User: The target is a PTS EIIB type-1 domain-containing protein from Pasteurellaceae.

Target sequence: MFGLFKKTTKTESNETLPIDPADLLKALGGEGNIEQISSCITRLRAKLKDLSKVDSEALKTLGAAEVVNVSSGVQAIFGPLSADYAQALNKLLTKE

Starting minibinder: PYSEEEIKMILKAFMEWYKNGESDKADDLIEKVVKSRDRRLIRRMIELIIMILKIDGGNKELIFYVMILKKALN

Modelled complex:
């Protein structure tokens, strides 16, 4: 009566981030500008080649409370979502 | 778990790093405090940050810290 072959097709969680990670990539100066993406408890941390390509206002419009310049890059204070954003960016950077 | 003296040193380190513009070190310290699961340390850190916010309101990163630390207590 009910023959359900359940291939657990886990659609990747459709919990969408509030923003598109591609917009984060663009605001950081594009894929070629990024050396490393990491995070801490409240900060998305980006090591970058050229800081002048960073659009800090775009980062703030995307939800960063502050954008902090450091010697080798920028740190965007997205709060608790920072790790999720770092993971999403790293996925984009490693896609073919 | 941390002793009272260790807690005081950790709180002082946070204040000094944050005040002196070493805010990325302060951010790393909050992550360690959360991971410690030491409820006394977490509570004391919340109290310190709330005190800072009363003097220097509008710092959104400090507000994020309080939210994260309170969640770690639950």
């Amino acid at each position: 009566m009910f023959g359900l072959f359940k291939k657990t097709t886990k659609t990747e969680s459709n919990e969408t981030l509030p923003i598109d990670p591609a917009d984060l990539l663009k605001a950081l100066g594009g894929e070629g500008n990024i050396e490393q993406i990491s995070s801490c408890i409240t900060r998305l941390r980006a090591k970058l080649k050229d800081l002048s390509k960073v659009d800090s206002e775009a980062l703030k419009t995307l939800g960063a409370a502050e954008v902090v310049n450091v010697s080798s890059g920028v740190q965007a204070i997205f709060g608790p979502l920072s790790a999720d954003y770092a993971q999403a960016l790293n996925k984009l950077l490693t896609k073919e | 778990p941390y002793s009272e003296e260790e807690i005081k040193m950790i709180l002082k380190a946070f204040m000094e790093w944050y005040k002196n513009g070493e805010s990325d070190k302060a951010d790393d310290l909050i992550e360690k405090v959360v991971k410690s699961r030491d409820r006394r340390l977490i509570r004391r850190m919340i109290e310190l940050i709330i005190m800072i916010l009363k003097i220097d309101g509008g710092n959104k990163e400090l507000i994020f810290y309080v939210m994260i630390l309170k969640k770690a207590l639950n």

Expert: All structures and binding effects here, however plausible, are computed and not measured.

User: What happens on changing the binder's serine 23 to glutamine and tyrosine 65 to lysine?

Expert: This design is expected to be a weaker binder than the starting one. Ser23, in helix 2, hydrogen-bonds to the target's Arg43, while Tyr65, in helix 4, rests against the target's Ile41 and Thr42. The mutant has no reliable placement, so its contacts are unknown. Trading a broad ring for a flexible, charged chain may cost packing, but either mutation could be responsible.

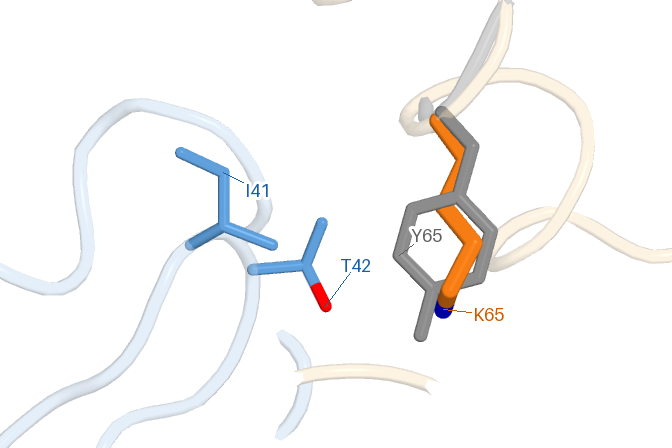
Tyrosine 65 to lysine, overlaid on the earlier pose, with the old side chain gray, the new one orange and target residues Ile41 and Thr42 blue. Throughout, dashed lines are the polar contacts of just the one model drawn; the text follows the consensus of the predictions, so the two can differ.

User: What about alanine 13 to glutamate?

Expert: It scores above the starting design and becomes the working design. Neither residue at this helix 1 position makes lasting contact with the target, so the contacts don't explain the gain.

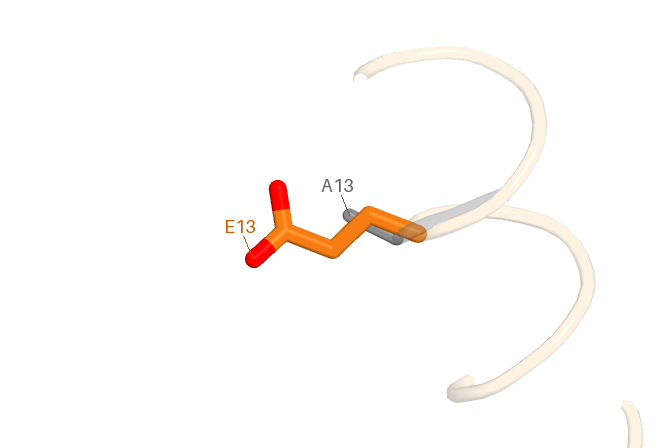
Alanine 13 to glutamate, with no target residue close enough to show.

User: And isoleucine 68 to tyrosine?

Expert: The model makes this less likely to bind than the working design. Ile68, in helix 4, sits against the target's Ile41 and Pro80, and with tyrosine no dependable pose emerges. That nonpolar patch may suit a compact aliphatic side chain better than a long ring.

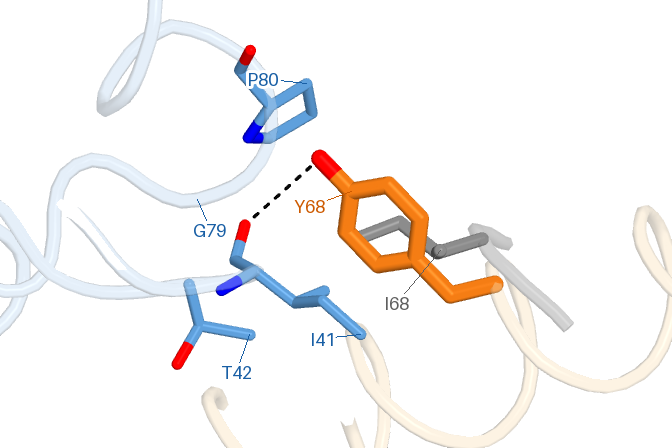
Isoleucine 68 to tyrosine, near target Ile41, Thr42, Gly79 and Pro80.

User: Suppose we change aspartate 27 to tyrosine and glutamate 31 to tyrosine?

Expert: That design is expected to be a much weaker binder. In helix 2, Asp27 hydrogen-bonds to the target's Thr42, forms a salt bridge with Arg45 and touches Cys40 and Arg43. Glu31, a turn along, lies against target Cys40 and Ile41. The mutant's position is uncertain, but two rings could crowd this stretch and break up the polar network.

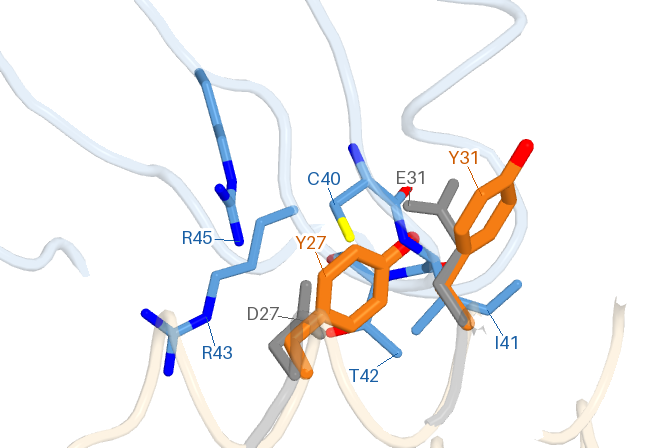
Aspartate 27 to tyrosine and glutamate 31 to tyrosine, overlaid on the earlier pose beside target Cys40 through Arg43 and Arg45.

User: How about aspartate 24 to glycine with glutamate 61 to histidine?

Expert: It scores far below the working design, with no trustworthy pose. Asp24, in helix 2, only grazes the target's Arg43, Arg45 and Gln75. Glu61, in helix 4, does more: it pairs with target Arg43, hydrogen-bonds to Thr42 and packs against Thr42 and Ile77. Histidine lacks the negative charge for that salt bridge, though glycine might also loosen helix 2.

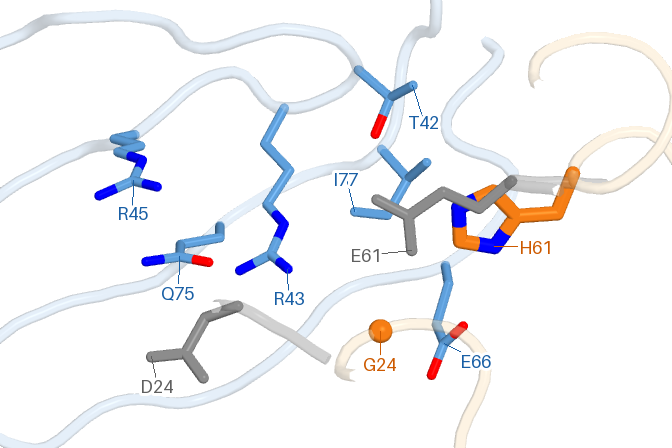
Aspartate 24 to glycine and glutamate 61 to histidine, near target Thr42, Arg43, Arg45, Gln75 and Ile77.

User: What does phenylalanine 64 to tyrosine do?

Expert: It scores about level with the working design, so Phe64 stays. Both rings, projecting from helix 4, cover the target's Ile77, Gly79 and Pro80. The extra hydroxyl seems to fit without finding a partner.

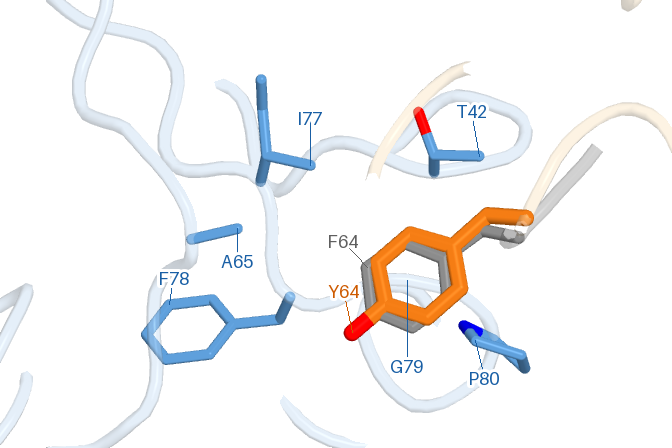
Phenylalanine 64 to tyrosine, near target Ile77, Gly79 and Pro80.

User: And aspartate 24 to methionine plus aspartate 28 to tryptophan?

Expert: By the model, this is far less likely to bind, and its placement is unresolved. Asp24 makes only glancing contacts, but Asp28, also in helix 2, forms a salt bridge with the target's Arg45. Two hydrophobic replacements remove negative charge beside the target's arginines, a plausible reason for the drop.

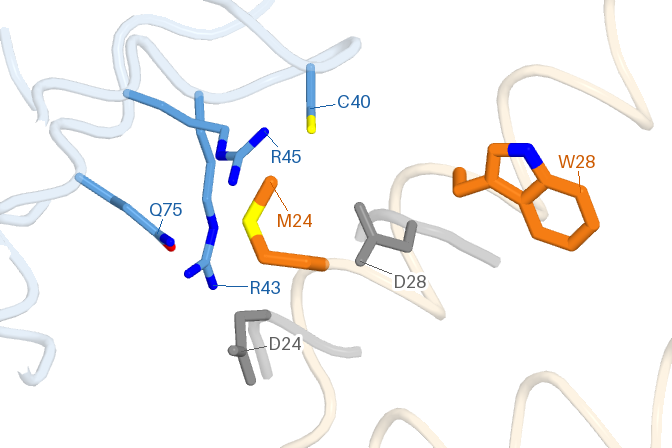
Aspartate 24 to methionine and aspartate 28 to tryptophan, near target Cys40, Arg43, Arg45 and Gln75.

User: What about glutamate 61 to tyrosine?

Expert: A much weaker binder is expected, and here a single mutation accounts for it. Glu61 engages the target's Arg43, Thr42 and Ile77, whereas the mutant finds no convincing pose. A bulky, neutral ring probably cannot replace a carboxylate that serves in both a salt bridge and a hydrogen bond.

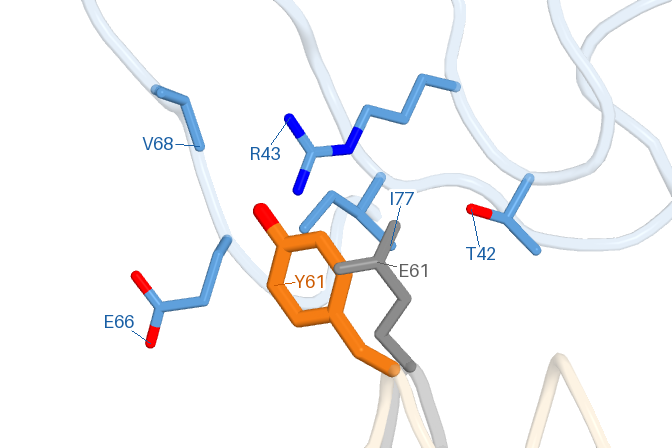
Glutamate 61 to tyrosine, overlaid on the earlier pose beside target Thr42, Arg43 and Ile77.

User: How does aspartate 27 to threonine with aspartate 28 to tyrosine fare?

Expert: It scores below the working design and cannot be placed with confidence. Both aspartates form salt bridges with the target's Arg45, which the replacements cannot do. Threonine's short, branched side chain may also miss the hydrogen bond to target Thr42, though the two mutations' effects can't be separated.

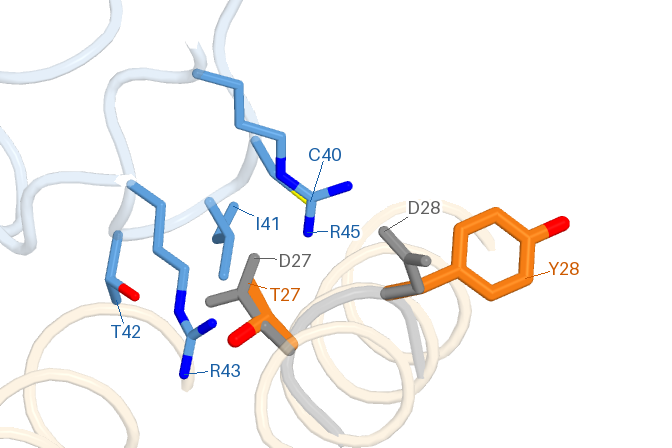
Aspartate 27 to threonine and aspartate 28 to tyrosine, overlaid on the earlier pose beside target Cys40 through Arg43 and Arg45.

User: And aspartate 27 to asparagine with isoleucine 30 to leucine?

Expert: This is expected to be a much stronger binder, and it becomes the working design. Asn27 retains the hydrogen bond to the target's Thr42 and the packing against Arg43, and meets Arg45 with a hydrogen bond in place of the salt bridge. Leu30, in helix 2, leans on target Ile41 as isoleucine did. Size and hydrogen bonding may matter more than charge at position 27, and leucine generally favors helices, but neither mutation can take sole credit.

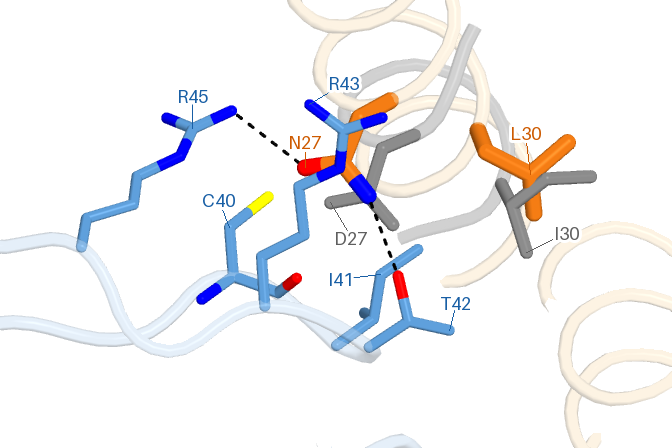
Aspartate 27 to asparagine and isoleucine 30 to leucine, near target Cys40 through Arg43 and Arg45.

User: What about glutamate 31 to glutamine together with phenylalanine 64 to tyrosine?

Expert: The model rates this more likely to bind, so both mutations join the working design. Gln31 lies against the target's Cys40 and Ile41 just as glutamate did. Tyr64 still covers target Ile77, Gly79 and Pro80, without phenylalanine's contact with Thr42. Tyrosine alone made little difference earlier, hinting that a neutral residue 31 suits its largely nonpolar neighbors, but that comparison involved a different working design.

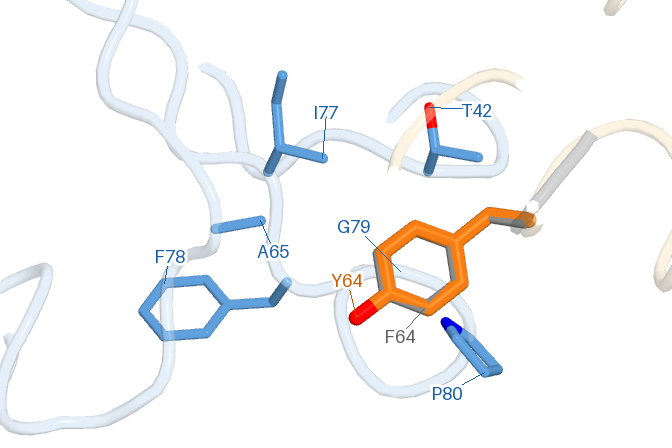
Phenylalanine 64 to tyrosine, shown with target Thr42, Ile77, Gly79 and Pro80.

User: Does lysine 71 to arginine matter?

Expert: It scores much the same and is not kept. This helix 4 position stays positively charged, and neither side chain steadily touches the target.

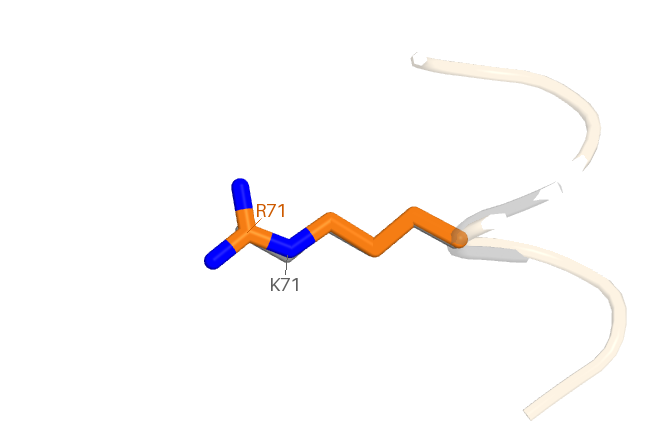
Lysine 71 to arginine, with no target residue near enough to draw.

User: How about aspartate 56 to asparagine and tyrosine 65 to arginine?

Expert: That design is much less likely to bind, by the model, and has no settled pose. Asp56 sits in a binder loop with no regular target contact, while Tyr65 packs against the target's Ile41 and Thr42. The lost ring is the likelier cause, though this pair alone cannot establish that.

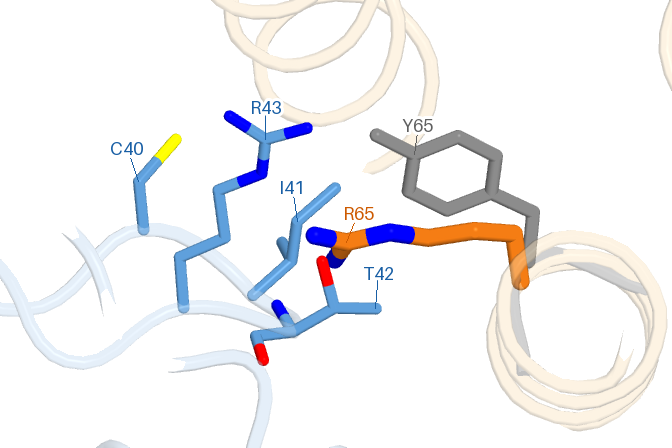
Tyrosine 65 to arginine, overlaid on the earlier pose beside target Cys40 through Arg43.

User: And glutamine 31 to valine with tyrosine 65 to asparagine?

Expert: It falls far below the working design in score. Both original residues touch the target's Ile41, with Gln31 also reaching Cys40 and Tyr65 reaching Thr42. The mutant's contacts are uncertain, but two shorter side chains could leave that target loop poorly covered.

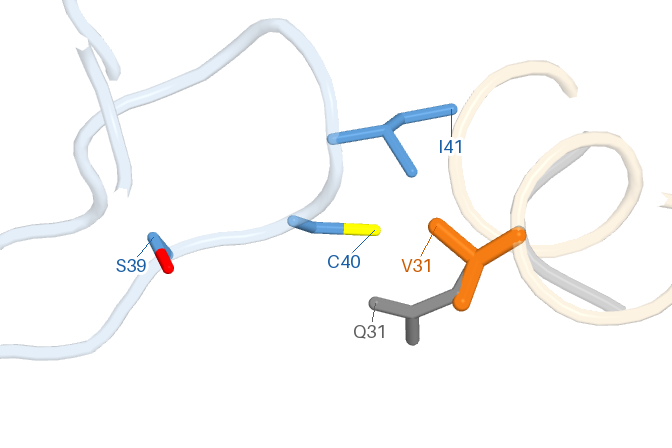
Glutamine 31 to valine, overlaid on the earlier pose beside target Ser39, Cys40 and Ile41.

User: What happens with aspartate 28 to asparagine and glutamate 61 to arginine?

Expert: The expectation is a far weaker binder, with no reliable pose. Asp28 pairs with the target's Arg45 and Glu61 with Arg43. The mutations remove both negative charges and put a positive one where it would probably repel Arg43. Whether Asn28 alone is tolerated remains open.

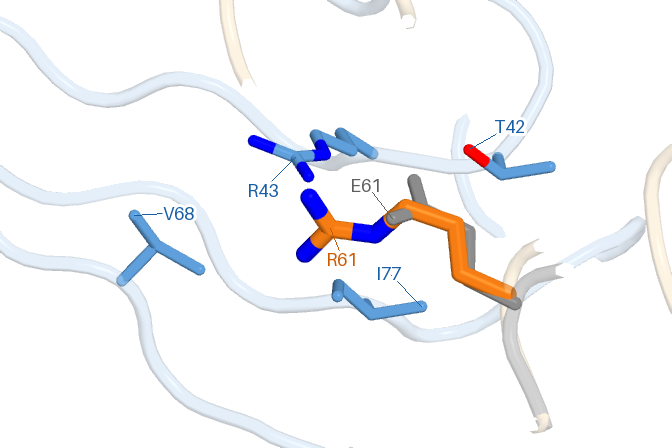
Glutamate 61 to arginine, overlaid on the earlier pose beside target Thr42, Arg43, Val68 and Ile77.

User: What about aspartate 56 to asparagine with lysine 70 to arginine?

Expert: It scores on a par with the working design, which stays as it is. Neither the loop position nor position 70 in helix 4 holds a contact with the target, before or after. Asn56 therefore looks tolerable.

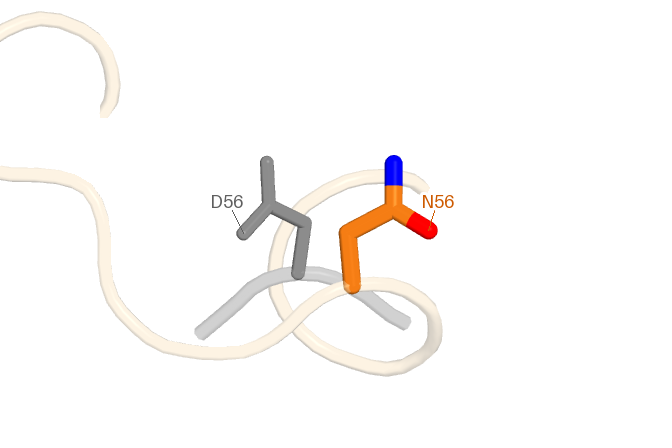
Aspartate 56 to asparagine, with no target residue within drawing range.

User: And tyrosine 65 to arginine by itself?

Expert: The model finds it far less likely to bind, so this mutation is enough to explain the earlier drop alongside Asn56. Tyr65's packing on the target's Ile41 and Thr42 gives way to an undetermined pose. Since designs with lysine or asparagine here also score lower, the broad ring probably supplies a fit these polar side chains lack.

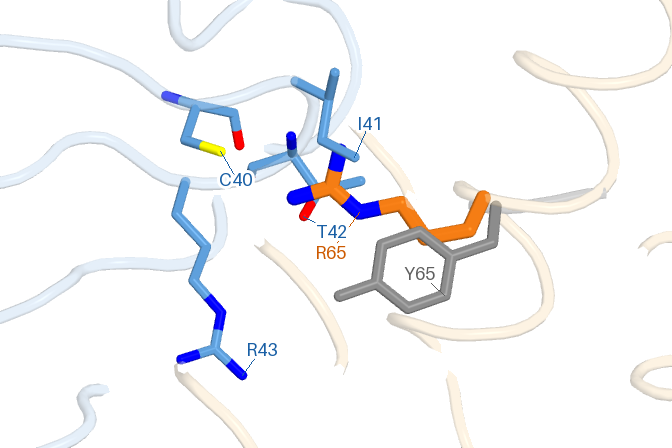
Tyrosine 65 to arginine alone, overlaid on the earlier pose near target Cys40 through Arg43.

User: How about lysine 70 to arginine plus lysine 71 to arginine?

Expert: Predicted binding is essentially unchanged, and the lysines remain. Both mutations preserve charge at helix 4 positions that make no persistent contact with the target in either form.

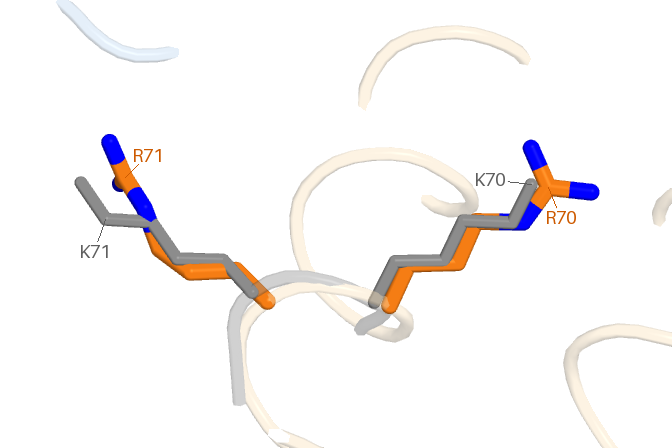
Lysine 70 to arginine and lysine 71 to arginine, with no target residue close enough to appear.

User: And asparagine 27 to tyrosine with glutamine 31 to isoleucine?

Expert: This scores far below the working design and lacks a credible pose. Asn27 hydrogen-bonds to the target's Thr42, Arg45 and Cys40 backbone while packing against Cys40 and Arg43. Gln31 rests on target Cys40 and Ile41. Tyrosine is probably too large for that close network, although both designs containing it also change position 31.

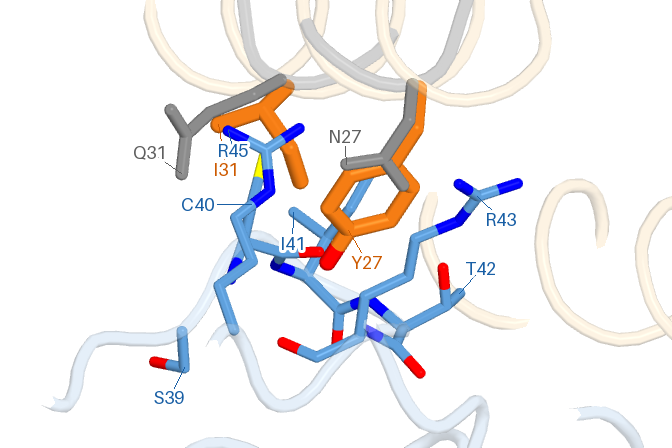
Asparagine 27 to tyrosine and glutamine 31 to isoleucine, overlaid on the earlier pose beside target Ser39 through Arg43 and Arg45.

User: Which design comes out best overall?

Expert: The working design, carrying Glu13, Asn27, Leu30, Gln31 and Tyr64. It is expected to be a much stronger binder than the starting design, and its interface is modelled with confidence.

Final sequence: PYSEEEIKMILKEFMEWYKNGESDKANDLLQKVVKSRDRRLIRRMIELIIMILKIDGGNKELIYYVMILKKALN

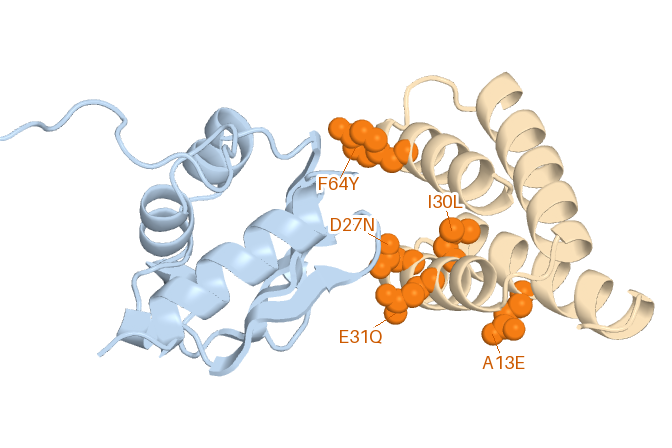
The final complex, with the target pale blue, the binder pale orange and side chains that differ from the start as orange spheres.

User: So what does this target want from a binder?

Expert: The predictions favor helices 2 and 4 gathering around the target's Ile41 and Thr42, with polar partners for its two nearby arginines. On the binder, Glu61 pairs with target Arg43, which Ser23 also hydrogen-bonds. Asp24 and Asp28 pair with target Arg45, and Asp24 now also reaches Val70 and Gln75. Position 27 seems to need a small hydrogen-bonding side chain, with asparagine in the best design.

For packing, they favor aliphatic Leu30 and Ile68, neutral Gln31 and the ring of Tyr65 around target Ile41, plus phenylalanine or tyrosine at 64 over target Ile77, Gly79 and Pro80. Glu13 helps for reasons the contacts don't reveal, while conservative mutations at 56, 70 and 71 make little difference.

The predictions argue against giving up Glu61's carboxylate or Tyr65's ring, and against tyrosine at 68. Less certainly, because those mutations come in pairs, they discourage bulky rings at 27 and 28 and short, branched side chains at 31.